The target is an NAD-dependent epimerase/dehydratase family protein from Streptomyces.

Target sequence: MKILVLGGTWFLGRAVAQAALDRGWSVDAFNRGRSGTAPDGTHEIHGDRTVREDLVHLAQQGPWDAVIDTSASELAPRDVLEGARALEPGARKYVYISTVNAYRG

Starting nanobody, numbered sequentially along its chain: QVQLVESGGGLVQAGGSLRLSCAASGSVVSTNDVGWYRQAPGKQRELVAAILKGGLTLYADSVKGRFTISRDNAKNTVYLQMNSLKPGDTAVYYCNLQIPLRGDIDEYWGQGTQVTVSS

A model of the two together, with the target as the first chain:
């Protein structure tokens, strides 16, 4: 199984990525490449979550069985939507994580 | 530029308790995610606990039920209460502050505080 994690260097996103790696899944993480705290074993794809060209480049690295957005609550709604529009065509599932929905999804 | 200062480490017998503090130089604790990592000699640094700006807390399985992370916004300080300490908790503990930036983070680290748990 192959997944993409948006916000994989964040505390919550790191926990999601590590759980997937522990299951033997392939994990791509999208981040700016400025933090060294992504779990060992992830494949980092570098870019700016708010820049359309970077989202287009990211989408070209798909497809994925799931895309998990752990960064959505920290972004303007427009940026969340642009990410979903760019990535959803290459994802079997697209999942947003929020405090309320993290345990039901 | 944010500075983080950890304190409260030391030597303690197994079963004992310590409270670690992470004091930030600016008013950043209430509006950002803060966490604790630890690193034992010869091991990778591991996330121990985090408190998110919205109040959600995360814990490593090895510390659940024994450690509690909390925040005092008036003092711009995050605490890690460590109870029922075990020799396996021996490590340098680092405070980590994450400031959101365009769907990613900028990070700040403290210098670390040593915790040693004797059997």
């Amino acid at each position: 199984m192959k997944i993409l994690v948006l916000g994989g260097t964040w505390f919550l996103g790191r926990a999601v990525a590590q759980a997937a790696l522990d299951r033997g899944w392939s994990v791509d993480a999208f981040n700016r490449g400025r933090s060294g705290t992504a779990p060992d074993g992830t494949h980092e794809i570098h870019g700016d979550r708010t820049v359309r060209e970077d989202l287009v480049h990211l989408a070209q690295q798909g497809p994925w069985d799931a895309v998990i957005d752990t960064s959505a609550s920290e972004l303007a709604p427009r940026d969340v939507l642009e990410g979903a529009r760019a990535l959803e065509p290459g994802a079997r599932k697209y999942v947003y994580i929020s405090t309320v929905n993290a345990y039901r999804g | 530029q944010v500075q983080l200062v950890e304190s409260g480490g030391g030597l303690v017998q197994a079963g004992g308790s310590l409270r670690l503090s992470c004091a930030a130089s600016g008013s950043v604790v209430s509006t950002n995610d803060v966490g604790w990592y630890r690193q034992a000699p010869g091991k990778q640094r591991e996330l121990v606990a985090a408190i998110l700006k919205g109040g959600l807390t995360l814990y490593a399985d090895s510390v659940k039920g024994r450690f509690t992370i909390s925040r005092d916004n008036a003092k711009n300080t995050v605490y890690l209460q460590m109870n029922s300490l075990k020799p396996g908790d021996t490590a340098v503990y680092y405070c980590n502050l994450q400031i959101p930036l365009r769907g990613d983070i900028d990070e700040y680290w403290g210098q670390g505080t040593q915790v040693t748990v004797s059997s």

All structures and changes in binding described here come from computer prediction, with no laboratory measurement.

## Candidate 1: Q98F

Q: What happens when the binder's Q98, in CDR3, becomes phenylalanine?

A: The modelled interface deteriorates sharply, and no reliable binding pose is found. Q98 lies against the target's F11 and hydrogen-bonds to the backbone of T9 and F11. A phenyl ring is bulkier and cannot make those bonds, which probably explains the loss. The starting design stays.

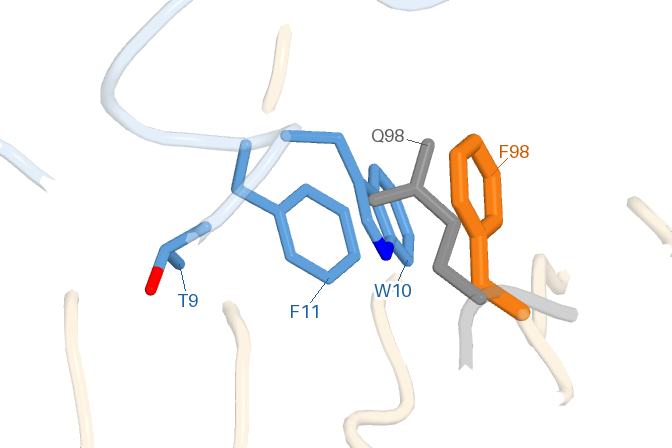
Q98F beside the target's T9, W10 and F11, with the old side chain gray, the new one orange and target residues blue. Throughout, dashed lines are the polar contacts of just the one model drawn; a bond that most other predictions lack is treated as absent in the text.

## Candidate 2: T31S and V34M

Q: How does the binder respond to T31S and V34M, both in CDR1?

A: The modelled interface is essentially unchanged. Neither threonine nor serine at 31 keeps a steady contact with the target, and methionine at 34 only grazes the target's F11, as valine does. Both positions seem peripheral to binding, and neither replacement is kept.

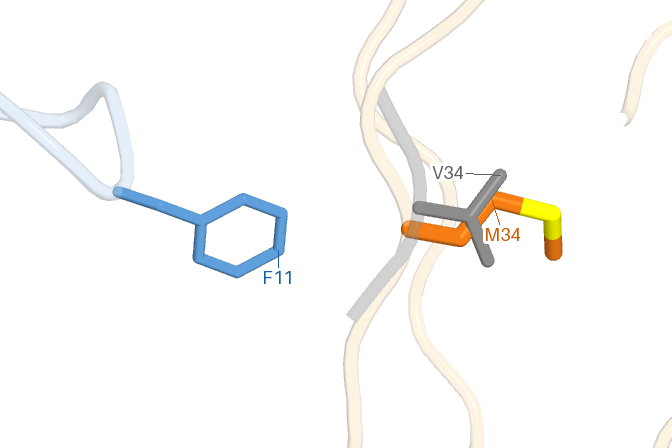
V34M near the target's F11.

## Candidate 3: I105P

Q: What does proline do in place of I105, in the binder's CDR3?

A: It improves the modelled interface. Isoleucine rests on the target's T9, W10 and S35 and makes a backbone hydrogen bond to R32, while proline keeps only the packing on T9 and W10. The binder's D104 also loses its hydrogen bond to T9. In exchange, Q98 and P100 settle against the target's W10, and L101 gains a backbone hydrogen bond to R32. Proline restricts the backbone, so it may hold the loop in a shape that fits around W10. This becomes the best design so far.

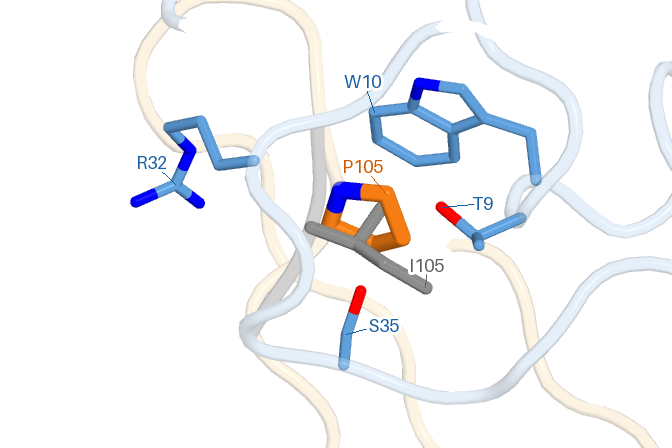
I105P with the target's T9, W10, R32 and S35.

## Candidate 4: A50I and L58I

Q: Suppose the binder's A50 and L58, in CDR2, both become isoleucine. What follows?

A: A large deterioration follows, leaving the modelled interface without a dependable pose. Both original residues pack against the target's F11. Isoleucine is hydrophobic too, but it adds bulk at 50 and moves the branch nearer the backbone at 58. Either change could spoil the fit around the ring, and the pair is dropped.

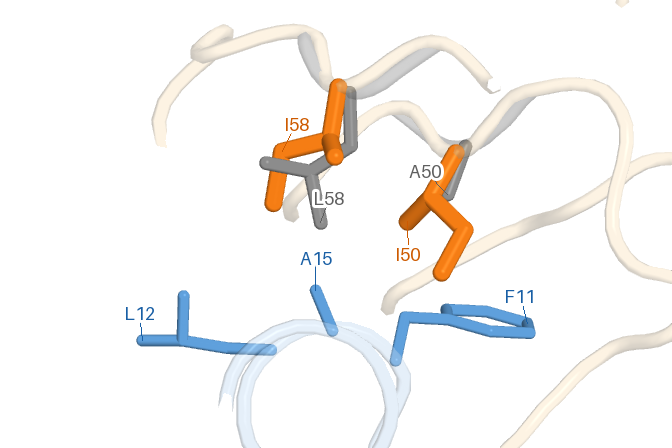
L58I and A50I, laid onto the earlier design's pose, with the target's F11, L12 and A15.

## Candidate 5: L52D and N96Q

Q: How does the binder fare with L52D in CDR2 and N96Q in CDR3?

A: Its modelled interface deteriorates severely, and the complex can no longer be placed with confidence. L52 and N96 both contact the target's F11. Aspartate brings a charge to a nonpolar contact, while glutamine lengthens a side chain that already reaches the ring. Either could be responsible, and neither is kept.

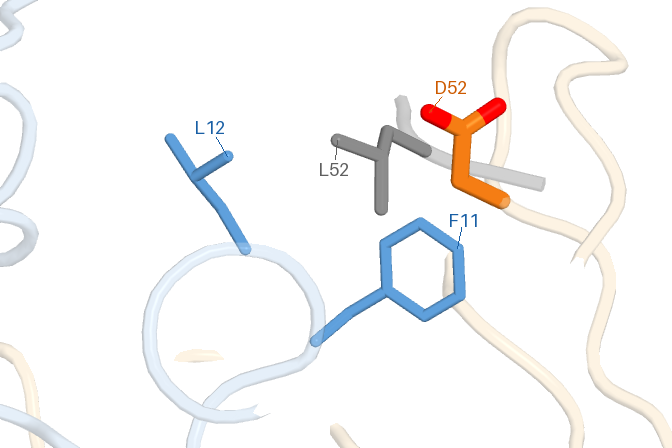
L52D beside the target's F11 and L12.

## Candidate 6: G35L

Q: What is the effect of leucine at the binder's G35, in CDR1?

A: The modelled interface deteriorates greatly, with no trustworthy pose remaining. G35 makes only glancing contact with the target's F11, but glycine may matter for the room it leaves. A side chain here plausibly intrudes on the space the ring occupies. Glycine stays.

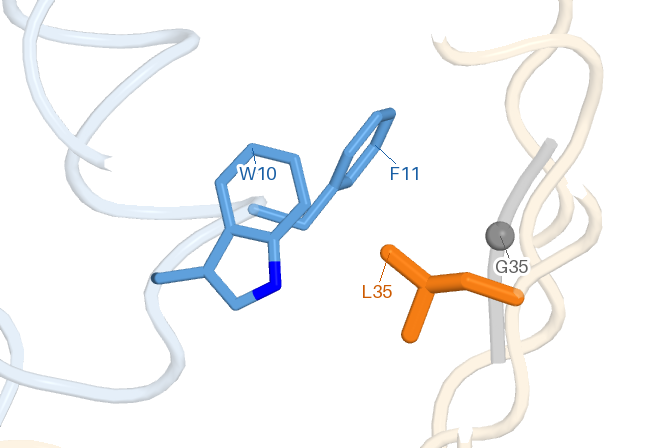
G35L near the target's W10 and F11.

## Candidate 7: V34M and P100L

Q: What comes of pairing V34M in the binder's CDR1 with P100L in CDR3?

A: The pair makes the modelled interface deteriorate heavily, and the pose becomes uncertain. V34 hardly meets the target's F11, whereas P100 sits against W10 and E74. Losing proline's compact, rigid ring is the likelier cause, since V34M was tolerated in candidate 2, though this pair alone cannot settle the matter. Both are set aside.

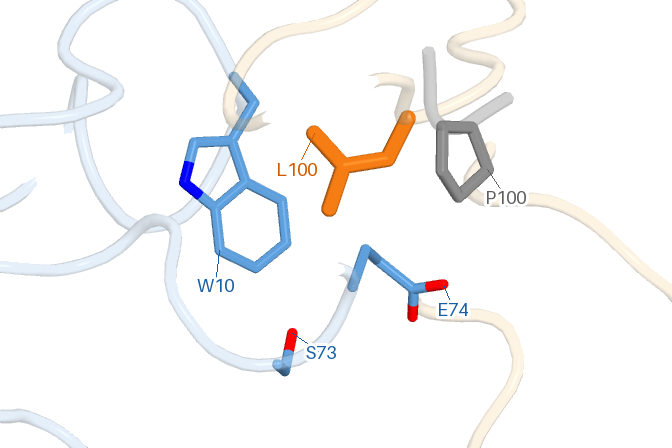
P100L with the target's W10, S73 and E74.

## Candidate 8: V34M

Q: And what does V34M do to the binder on its own?

A: It leaves the modelled interface about where it was. Methionine, like valine, just brushes the target's F11. This points to P100L as the damaging replacement in candidate 7. The best design so far still carries only I105P.

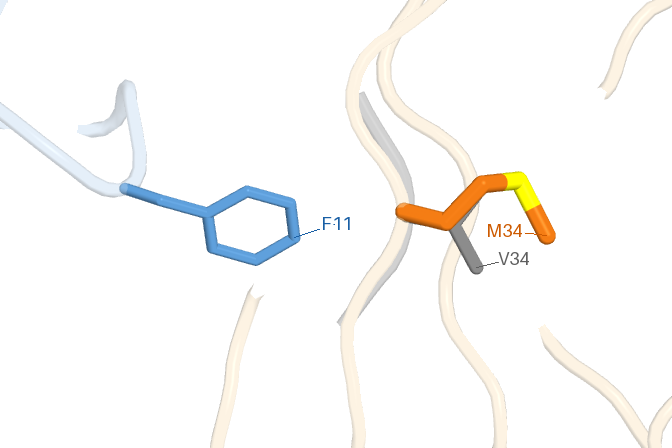
V34M and the target's F11.

## Candidate 9: G103H

Q: What happens if histidine replaces G103 in the binder's CDR3?

A: The modelled interface deteriorates drastically and yields no credible pose. G103 makes a backbone hydrogen bond to the target's W10. Histidine has the same backbone groups, so the trouble presumably lies in its bulk, or in a loop shape that only glycine adopts easily. The replacement is discarded.

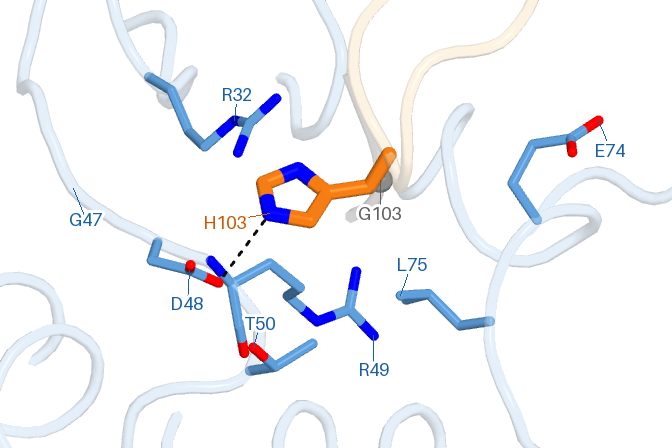
G103H with the target's R32, G47, D48, R49, T50, E74 and L75.

## Candidate 10: E107D

Q: What does shortening the binder's E107 to aspartate do in CDR3?

A: The modelled interface improves. In the best design so far, glutamate merely rests against the target's S35, whereas aspartate hydrogen-bonds to it. The charge is the same, so the shorter reach probably positions the carboxylate better. The gain comes even though the binder's Y37 loses contact with the target's F11 and D106 loses its salt bridge to R32. E107D is carried forward with I105P.

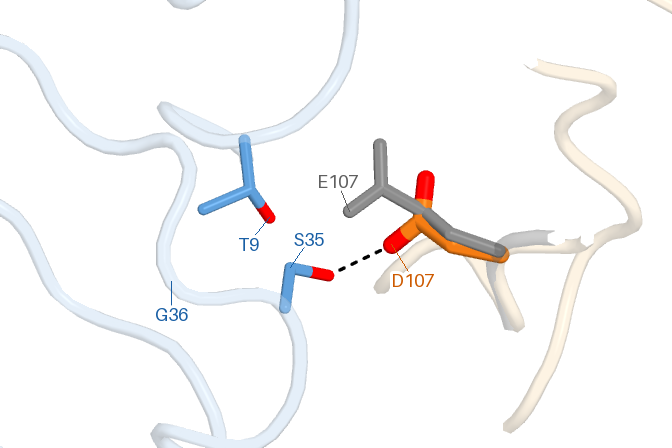
E107D beside the target's T9, S35 and G36.

## Candidate 11: P105E

Q: How does glutamate fare at the binder's position 105?

A: With it, the modelled interface deteriorates markedly, and no convincing pose emerges. P105 packs against the target's T9 and W10. Glutamate frees the backbone and sets a charge beside the tryptophan ring, and either might unsettle the loop. Proline is retained.

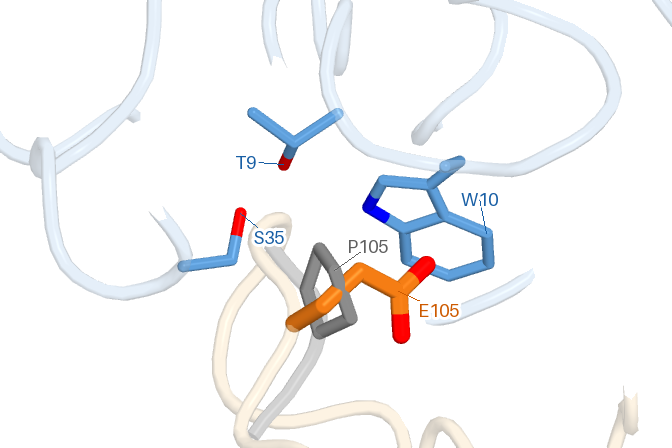
P105E with the target's T9, W10 and S35.

## Candidate 12: D33E and L101G

Q: What results from D33E in the binder's CDR1 together with L101G in CDR3?

A: Together they improve the modelled interface. D33 contacts the target's F11, and the longer glutamate reaches W10 as well. L101 packs on the target's R32 and bonds to it through the backbone, while glycine scarcely touches it.

Elsewhere, the binder's D104 gains a backbone hydrogen bond to R32, and L52 meets the target's L12. The binder's R102 gains a hydrogen bond to T50 and is relieved of a close approach between its positive charge and that of R32. Glycine may let the loop rearrange, but the credit cannot be divided between the replacements. Both join the best design so far.

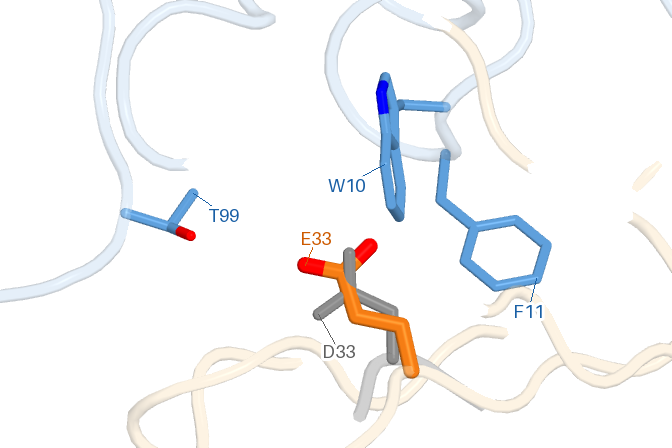
D33E beside the target's W10, F11 and T99.

## Candidate 13: G35P

Q: What does proline do at the binder's G35?

A: The modelled interface deteriorates steeply, and the binder has no secure placement. Glycine sits at the fringe of the target's F11. Proline, like leucine before it, takes up space there, and it could also distort the binder's backbone. The two results suggest a need for minimal bulk, and G35 remains.

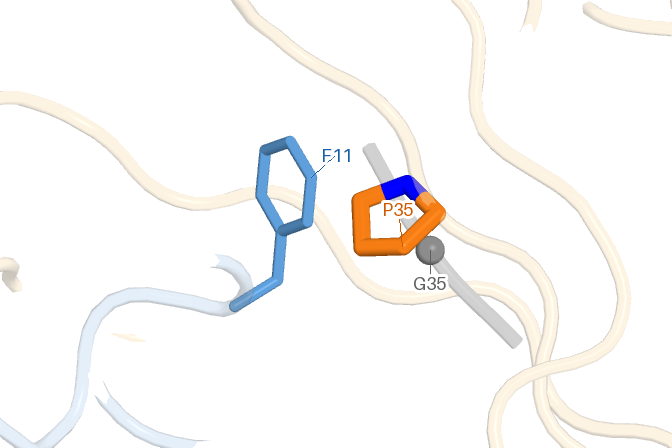
G35P near the target's F11.

## Candidate 14: E33M and P105N

Q: How does the binder respond to E33M in CDR1 combined with P105N in CDR3?

A: There is a major deterioration in the modelled interface, whose pose is now unreliable. E33 lies against the target's W10 and F11. P105 packs on T9 and W10 and by this stage also makes a backbone hydrogen bond to R32. Given candidate 11, losing proline is a plausible cause, but methionine's share is unknown. Neither is adopted.

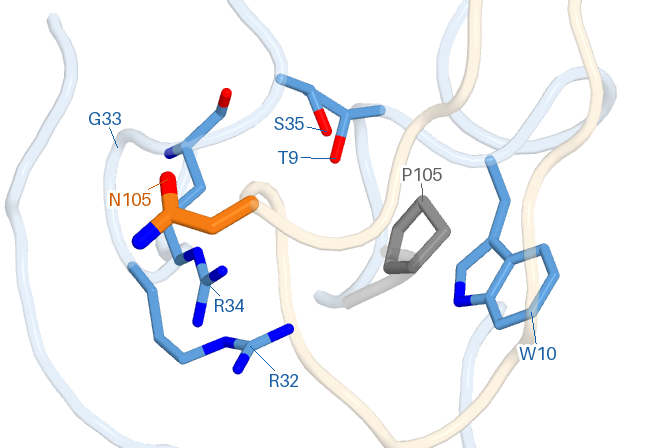
P105N, laid onto the earlier design's pose, with the target's T9, W10, R32, G33, R34 and S35.

## Candidate 15: L58F and D104Y

Q: What if the binder takes two aromatic replacements, L58F in CDR2 and D104Y in CDR3?

A: The modelled interface deteriorates badly, losing any well-defined pose. L58 touches the target's F11. D104 packs against N31 and R32, and holds R32 through a salt bridge and hydrogen bonds involving the backbone. Tyrosine removes the charge, and either new ring might crowd its neighbours. The effects cannot be separated, and the pair is left behind.

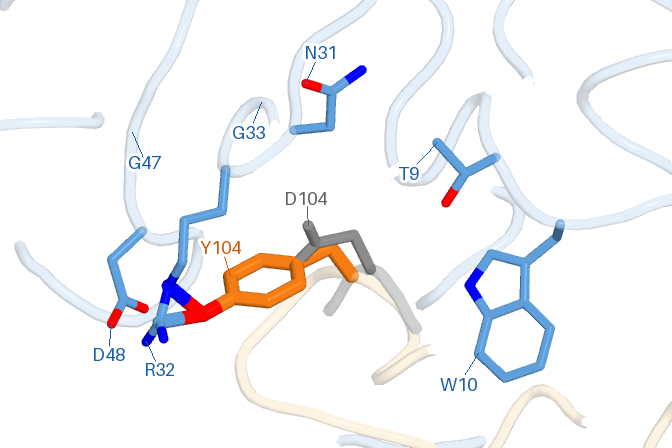
D104Y with the target's T9, W10, N31, R32, G33, G47 and D48.

## Candidate 16: D104T

Q: What happens when the binder's D104 alone changes, this time to threonine?

A: The modelled interface again deteriorates by a wide margin, without a believable pose. Threonine is small and polar, but it cannot replace aspartate's salt bridge to the target's R32. Since it fails without tyrosine's bulk, the carboxylate itself appears to matter. D104 stays.

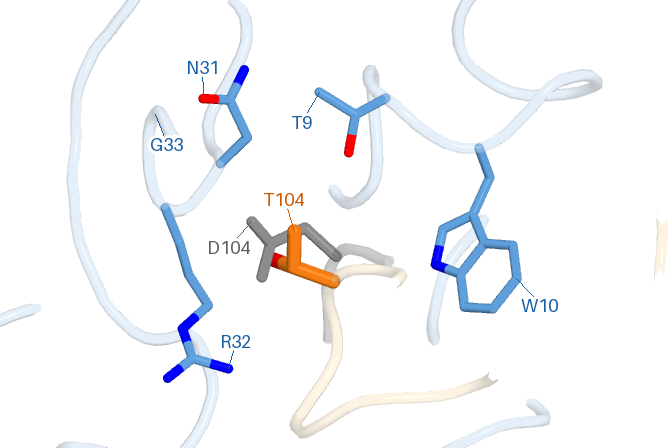
D104T with the target's T9, W10, N31, R32 and G33.

## Candidate 17: G101Y

Q: What does tyrosine do in place of the binder's G101?

A: The modelled interface deteriorates, though less than with D104T. Tyrosine packs against the target's R32, which glycine barely reaches. However, the binder's R102 loses its packing on R32 and its hydrogen bond to T50, and L52 parts from L12. The T50 and L12 contacts were also absent with leucine at 101, so bulk here may cost more nearby than it gains directly. Glycine is kept.

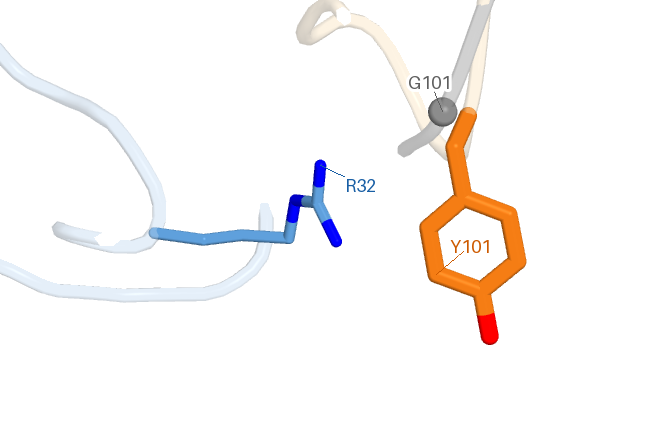
G101Y beside the target's R32.

## Candidate 18: P105L

Q: How does leucine fare in place of the binder's P105?

A: The modelled interface deteriorates strongly, and no pose can be trusted. Proline's packing on the target's T9 and W10 might seem to suit leucine, yet hydrophobicity appears insufficient. Proline and the original isoleucine, which branches next to the backbone, both restrict the chain more than leucine, glutamate or asparagine do. Shape may therefore be what counts, and proline stays.

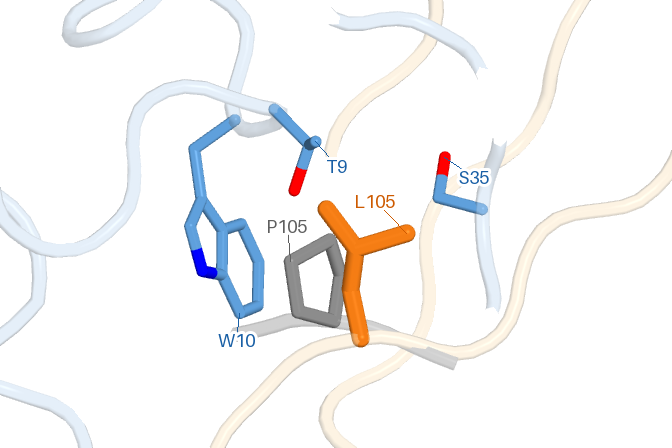
P105L with the target's T9, W10 and S35.

## The resulting design

The best design overall is candidate 12, carrying D33E, L101G, I105P and E107D. Its modelled interface is confidently predicted and greatly improved over the start.

Final sequence: QVQLVESGGGLVQAGGSLRLSCAASGSVVSTNEVGWYRQAPGKQRELVAAILKGGLTLYADSVKGRFTISRDNAKNTVYLQMNSLKPGDTAVYYCNLQIPGRGDPDDYWGQGTQVTVSS

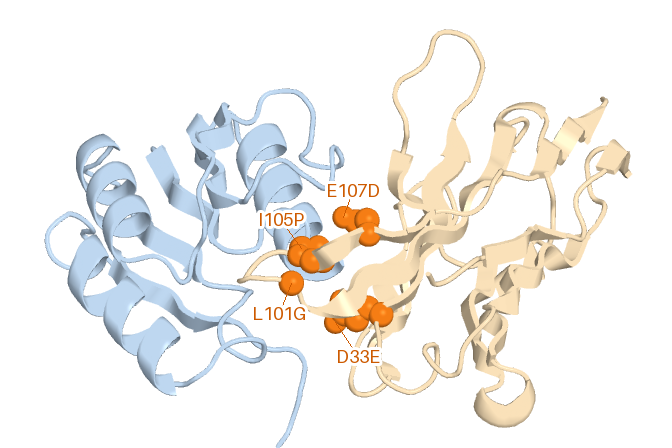
The whole final complex, with the target pale blue, the binder pale orange and side chains that differ from the start as orange spheres.

## What this target wants from a binder

The predictions favor a close fit around the target's F11. The binder supplies nonpolar surface from L47, A50, L52 and L58, with E33 and N96 alongside. Q98 adds an amide that bonds to the target's backbone, and G35 appears to leave necessary room.

Around the target's W10, they favor a CDR3 with compact prolines at 100 and 105 and glycine at 103. Glycine also does better than tyrosine at 101.

The polar contacts call for matching charge and reach. Aspartate at 104 pairs with the target's R32, and aspartate at 107 suits S35 better than glutamate does. In the final model, the binder's D106 also pairs with R32, R102 with D48 and K53 with E74, although those positions were never varied.

The predictions argue against adding bulk at binder positions 35, 101 and 103, removing the amide at 98 or the carboxylate at 104, and giving up either proline. Reshaping the side chains at 50, 52, 58 and 96 also looks risky, with the caution that they were changed only in pairs.